User: How does a small helical protein grip a surface where greasy side chains lie among charged ones? The target is an ArsR family transcriptional regulator from Planctomycetia.

Target sequence: MVNRLRNTSHFGSSDKNSSRPSGGVVKDLAQLFKLLADETRLRILDMLGARKELCVRDLWERLGQSQPAVSHHLGLLRTAGLVDTRHEGKHIYYRIDRERFEQLMAMIQQTRVGSQVLAPGESEEVES

Starting binder, 63 residues: MMSKEELLEKLRKGSPRDQLLKEIMLYEDAGKEYAENPTQDAFEKVIESLERVERAIRKLINQ

Here is the predicted structure of the unmutated complex.
Amino acid sequence: MVNRLRNTSHFGSSDKNSSRPSGGVVKDLAQLFKLLADETRLRILDMLGARKELCVRDLWERLGQSQPAVSHHLGLLRTAGLVDTRHEGKHIYYRIDRERFEQLMAMIQQTRVGSQVLAPGESEEVES
Amino acid sequence: MMSKEELLEKLRKGSPRDQLLKEIMLYEDAGKEYAENPTQDAFEKVIESLERVERAIRKLINQ
């Protein structure tokens, strides 16, 4: 039987290579903070937080910066997964990827607990 | 003189993006201090700054 075209193409890839927890998480958090520590990128996120989504032309007009500069920042945000795109005809709309931000906040909470072995002697729970 | 606390208060009146930028800067400062002198007090400041960053992110995306 020639494997069903749509149901057997994905059978062999186990889930091992996409889950690198440890040091990768800490580096990812540092890189994300560097991405967020930029005035233009934060203005983009602020506008998208207030309006659900904006087309790229609206972003250019509201930011008052060159279109290549704004597009560069949007590319950085999209590559990091912080924004997502939606196509409607020939227009591209940007929106915040809220699930990605929930992951970011979860990474912060994991680092905040710190007790995940990075400082084994520091977070001793003492009952006194 | 303009203390760090006075600058922080000024930024607190700003937009959610100004708050997040400020809190990230404070987190980086705390992290540097901990890296140079890893005491429990310095570690606690890093943890507290992370909590503030989380709150600032939540404000930014939940407008």

Model: It has to cover the nonpolar groups while leaving the charges with partners or water. Here the binder's second and third helices meet a mostly helical site, including the target's Phe33, Leu42 and Ile108 and its charged Arg43, Asp46 and Arg112. All structures and outcomes here come from a predictive model, so real binding may differ.

User: Taking that binder as the current lead, does Pro38→Ala + Glu51→Ala + Glu54→Arg compromise binding?

Model: Yes, severely, in the prediction, which finds no reliable bound arrangement. Glu51 lay against target Arg112, while Glu54 touched target Met105 and Ile108 and hydrogen-bonded to Gln109. Loop residue Pro38 had no lasting contact. Losing acids near an arginine may hurt, but the changes cannot be separated.

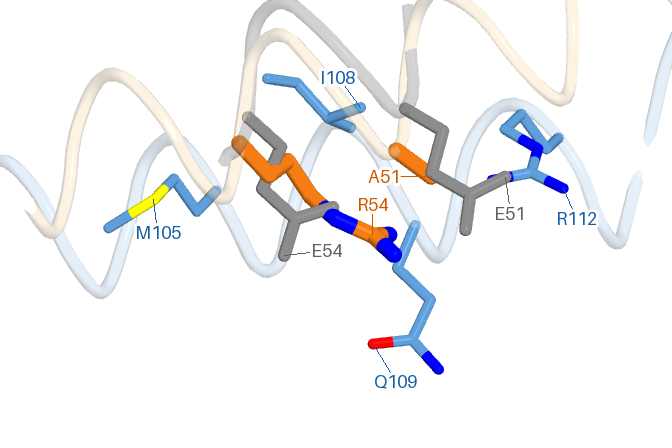
Glu54→Arg and Glu51→Ala beside target Met105, Ile108, Gln109 and Arg112, with old side chains gray, new ones orange and target residues blue. Each close-up shows one of several predicted models, with close polar atoms joined by dashes; the text follows the consensus of the predictions, so the two can differ.

User: Were the binder to carry Val53→Ile, how would it fare?

Model: Likely better, and this becomes the current lead. Both side chains meet target Phe33 from the third helix. Isoleucine's extra carbon probably fits more snugly against the ring.

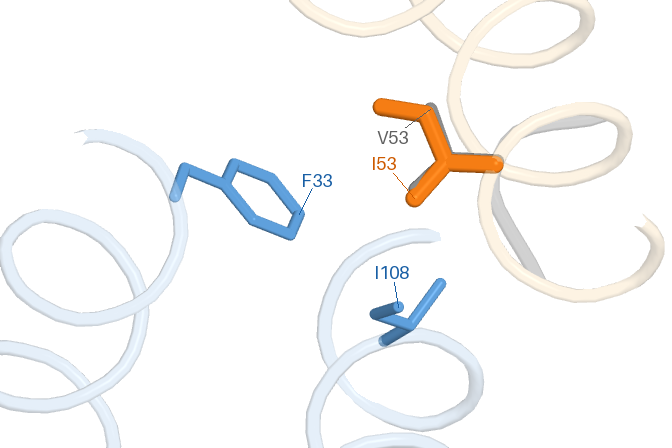
Val53→Ile with target Phe33 and Ile108.

User: Does binding survive Leu50→Phe intact?

Model: No, predicted binding weakens greatly. Phenylalanine has the same target neighbors as leucine: Phe33, Ile108, Thr111 and Arg112. The contacts don't explain the loss, though a rigid ring may be too bulky here.

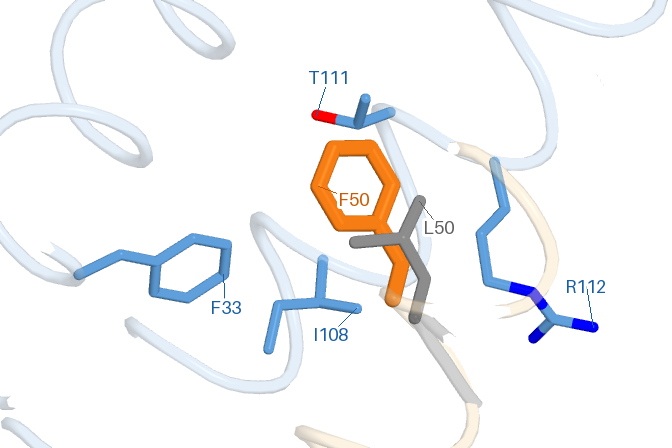
Leu50→Phe among target Phe33, Ile108, Thr111 and Arg112.

User: Does Arg17→Lys compromise binding?

Model: No, it is a predicted improvement and becomes the current lead. This second-helix residue still touches target Leu42, Arg43 and Asp46. The salt bridge to Asp46 goes, but so does the close approach to positive Arg43, and that relief may outweigh the loss.

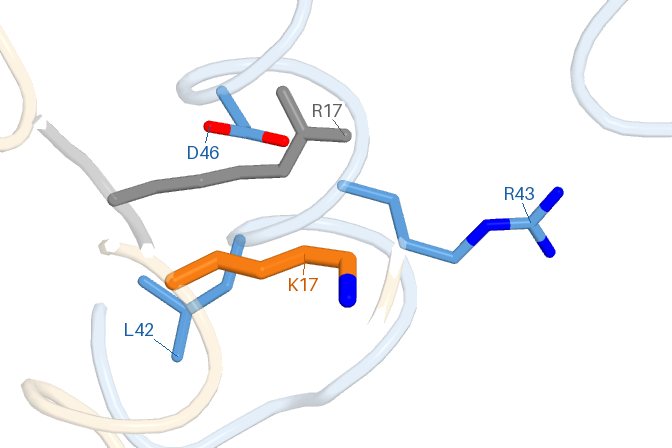
Arg17→Lys beside target Leu42, Arg43 and Asp46.

User: How would a mutant with Phe43→Trp fare?

Model: Likely on par, so the binder keeps Phe43. It rests against target Ser115, Gln116 and Ala119, whereas tryptophan only grazes Ser115. This edge of the interface seems to contribute little.

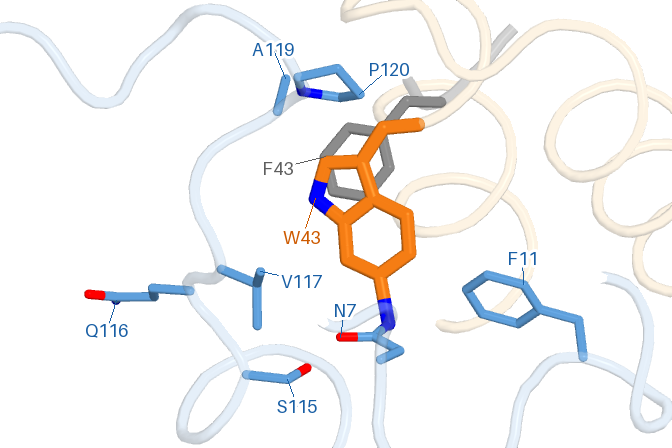
Phe43→Trp near target Ser115, Gln116, Ala119 and Pro120.

User: Is binding intact after Lys17→His?

Model: No, it is expected to weaken. Histidine keeps the same neighbors and adds a hydrogen bond to target Asp46, while binder Leu21 gains contact with target Glu39. Those gains don't explain the drop. Perhaps lysine offers Asp46 a positive charge that histidine mostly lacks, without crowding target Arg43 as arginine does.

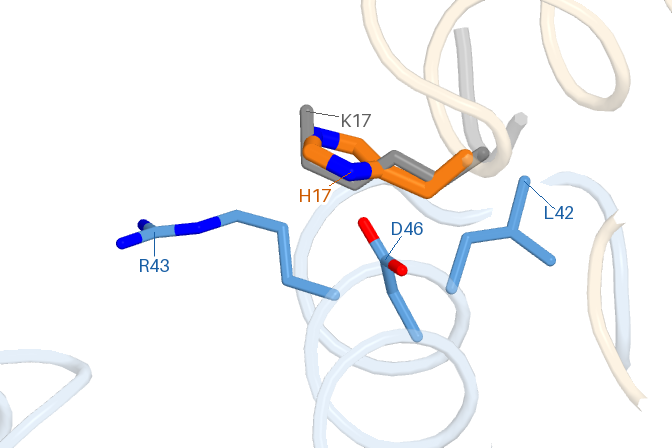
Lys17→His beside target Leu42, Arg43 and Asp46.

User: Does Glu9→Arg harm binding?

Model: No, the mutant is predicted to match the current lead, which stays. Neither side chain makes lasting target contact from the first helix, which probably makes the charge reversal harmless.

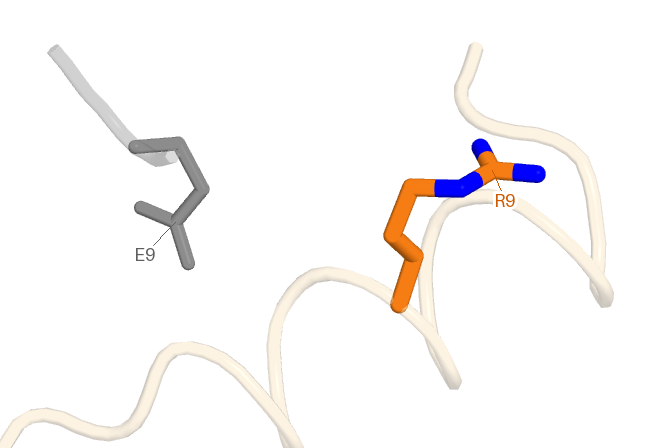
Glu9→Arg, with the old binder overlaid on the new pose and no target residue near enough to draw.

User: What if the binder carried Ser15→Pro + Leu26→Val + Tyr27→His?

Model: It would likely do better, and all three enter the current lead. His27 keeps tyrosine's contact with target Phe33 and also reaches Val2. Proline loses loop residue Ser15's faint touch on target Asp46, and position 26 makes no steady contact either way. Effects on the binder's own shape are possible, and no single change can take the credit.

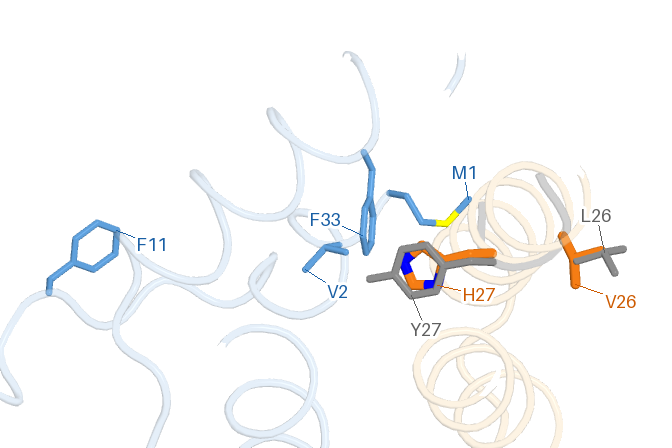
Tyr27→His and Leu26→Val with target Met1, Val2, Phe11 and Phe33.

User: Does binding survive Ile47→Leu?

Model: Yes, intact according to the model, and the current lead stands. Isoleucine lies against target Arg112 and Gln116, while leucine merely brushes those and Ser115. Close packing seems unnecessary here.

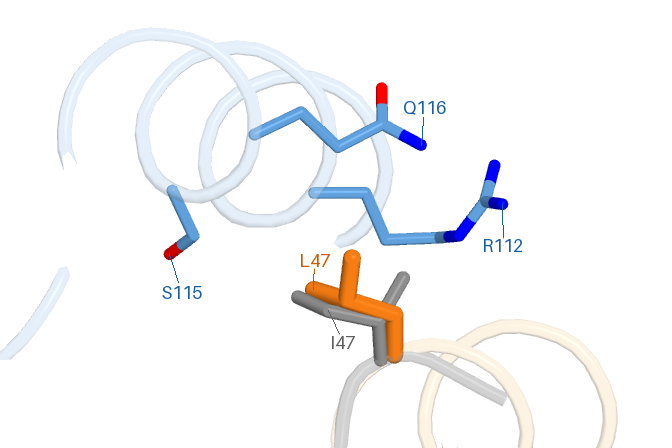
Ile47→Leu near target Arg112, Ser115 and Gln116.

User: Does Pro16→Ile + Lys22→Tyr + Ile47→Leu compromise binding?

Model: No, predicted binding improves, and this mutant becomes the current lead. Ile16 newly grazes target Asp46, position 22 still has no steady contact, and Leu47 loosens as before. Binder Leu60 also loses target Leu45. Since Leu47 alone was neutral, the gain probably involves the second-helix changes, but the contacts don't show how.

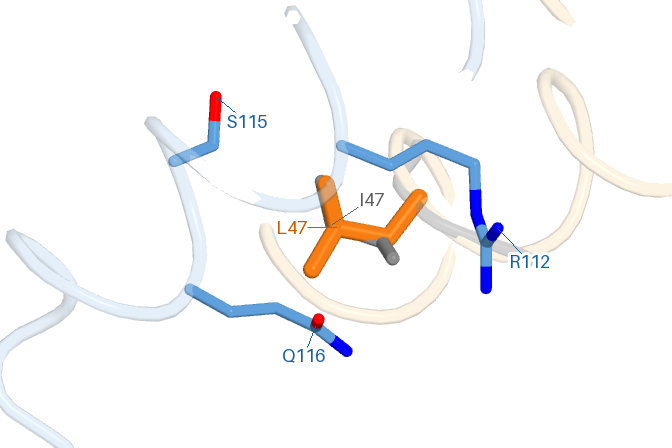
Ile47→Leu in this combined mutant, near target Arg112, Ser115 and Gln116.

User: How would the binder fare with Leu47→Met + Glu51→Gln + Ile61→Glu?

Model: Likely far worse, with no dependable bound structure. Leu47's contacts were light, but Glu51 formed a salt bridge with target Arg112, and Ile61 nestled against target Ile96 and Phe101. Neutralizing the acid and pushing a charge into that greasy patch could each be costly.

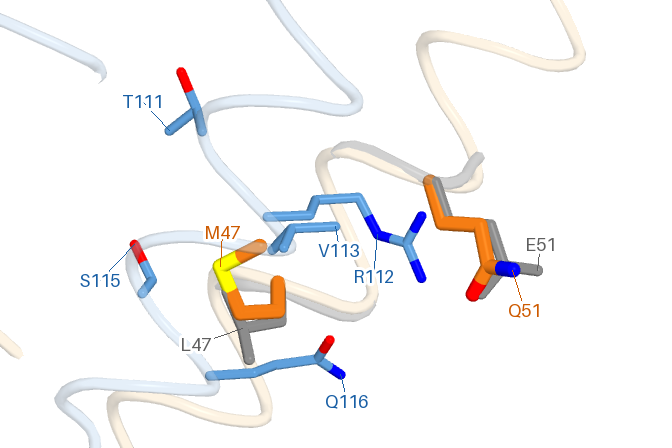
Leu47→Met and Glu51→Gln, overlaid on the earlier design's pose near target Thr111, Arg112, Ser115 and Gln116.

User: Does binding come through His27→Tyr + Leu60→Phe + Ile61→Val intact?

Model: No, it weakens in the prediction. Tyr27 still meets target Phe33, and Phe60 adds target Leu45 to its Asp46 contact. Val61 keeps target Phe101 and the backbone hydrogen bond with Arg98 but no longer reaches Ile96. Binder Leu20, Ile57 and Arg58 also lose target Leu42, Phe101 and the Glu102 salt bridge, respectively, suggesting that the changes together shift the fit.

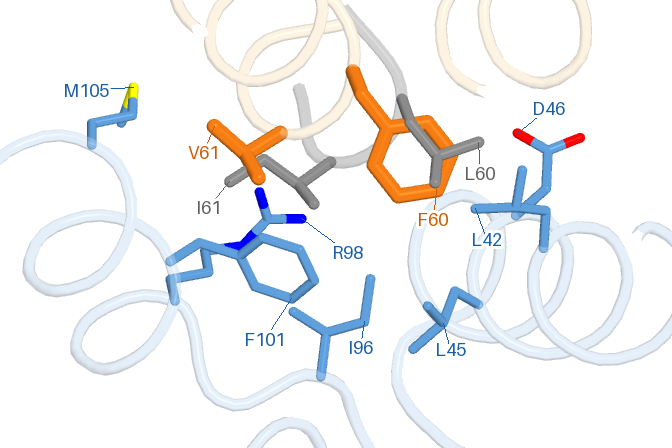
Ile61→Val and Leu60→Phe with target Leu45, Asp46, Ile96, Arg98 and Phe101.

User: Does Leu47→Tyr set binding back?

Model: No, it is expected to match the current lead, so leucine stays. Tyrosine trades several light touches for firmer contact with target Gln116, again suggesting a tolerant position.

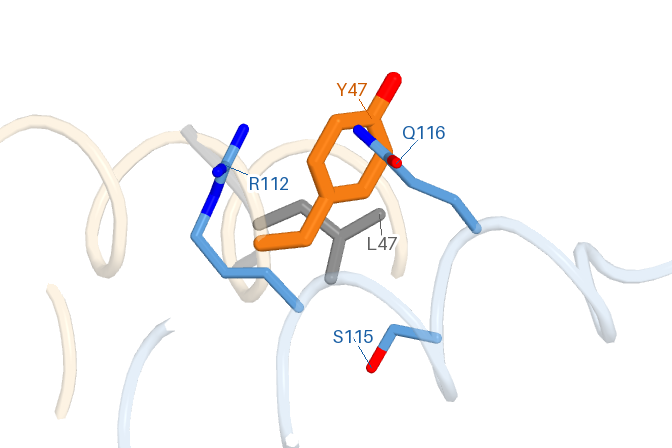
Leu47→Tyr near target Arg112, Ser115 and Gln116.

User: Were the binder to carry Leu20→Ala + Phe43→Asp + Glu54→Lys, how would it do?

Model: Likely much worse. Ala20 scarcely reaches target Leu42, and Asp43 loses target Ser115. Lys54 keeps target Met105 and Ile108 but loses Gln109, plausibly because it cannot accept a hydrogen bond as glutamate does. Binder Ile57 also leaves target Leu104. Any of these losses may contribute.

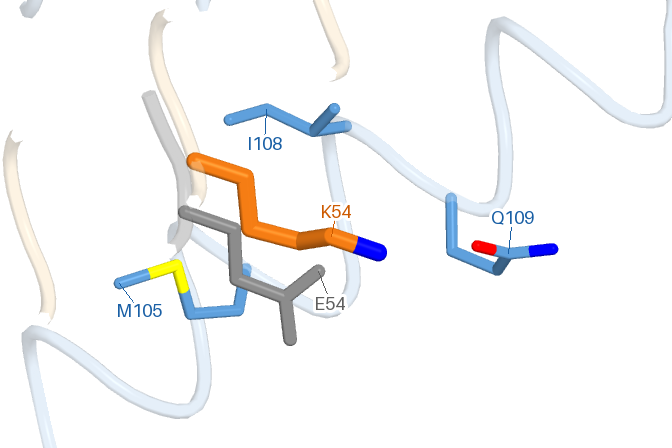
Glu54→Lys with target Met105, Ile108 and Gln109.

User: Does binding survive Lys17→Arg + Gln40→Asn + Ile53→Val intact?

Model: No, modelled binding weakens. Arg17 regains both the salt bridge to target Asp46 and the closeness to Arg43. Val53 still meets target Phe33, position 40 still skims target Pro120, and some packing shifts elsewhere. Undoing two individually favorable changes probably accounts for the decline.

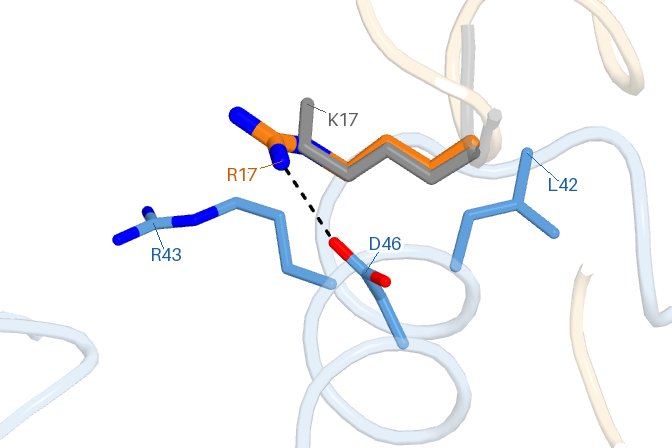
Lys17→Arg beside target Leu42, Arg43 and Asp46.

User: Does Leu20→Met + Leu60→Ile + Gln63→Tyr compromise binding?

Model: Yes, the predicted loss is large. Met20 adds target Leu36 to its Leu42 contact, and Ile60 trades target Asp46 for Leu45. Terminal Gln63 hydrogen-bonded to target Asp46's side chain and backbone, whereas tyrosine swings over to target Glu102 and Met105. Binder Arg58 and Asn62 lose their polar links to target Glu102 and Arg98, and binder Asp18 nears like-charged target Glu39. The disrupted polar network is a plausible cause.

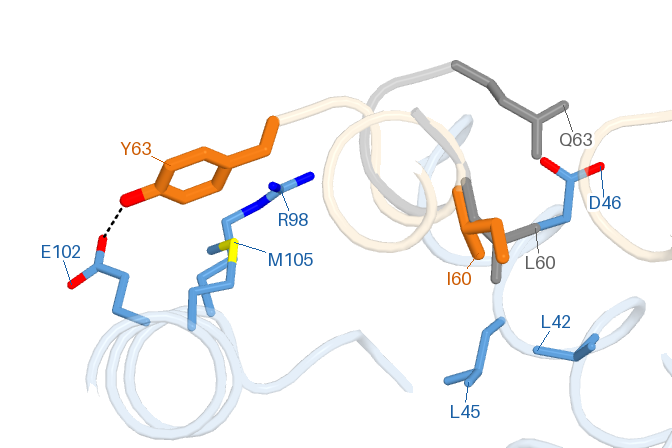
Gln63→Tyr and Leu60→Ile, with the old binder overlaid on the new pose, near target Leu45, Asp46, Arg98, Glu102 and Met105.

User: Which design comes out best overall?

Model: The current lead, carrying Ser15→Pro + Pro16→Ile + Arg17→Lys + Lys22→Tyr + Leu26→Val + Tyr27→His + Ile47→Leu + Val53→Ile. It is predicted to bind far better than the start, with a confidently modelled interface.

Final sequence: MMSKEELLEKLRKGPIKDQLLYEIMVHEDAGKEYAENPTQDAFEKVLESLERIERAIRKLINQ

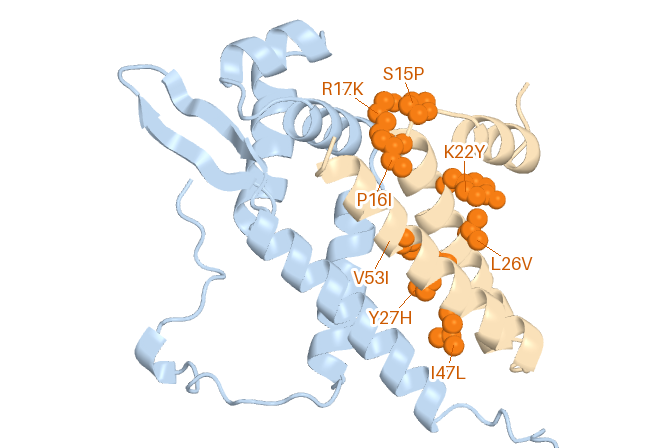
The final complex, with the target pale blue, the binder pale orange and side chains that differ from the start as orange spheres.

User: What does this target want from a binder?

Model: The predictions favor closely fitted aliphatic side chains: binder Leu50 and Ile53 against target Phe33, Ile57 and Ile61 around target Phe101, and Leu20, Leu21 and Ile24 along target Leu36, Ala37 and Leu42. Binder His27 also meets target Phe33, and position 17 does best with lysine.

Polar partners complete the site: binder Glu51 with target Arg112, Glu54 with Gln109, Arg58 with Glu102, Asn62 with Arg98 and Gln63 with Asp46. Their individual importance is uncertain, since none was changed alone. Binder positions 9, 43 and 47 tolerate the single changes tried.

The predictions argue against phenylalanine at binder position 50 and arginine or histidine at 17. Less directly, they warn against removing the acids at 51 and 54, shrinking Leu20, shrinking or charging Ile61, and replacing Gln63 with a bulky ring.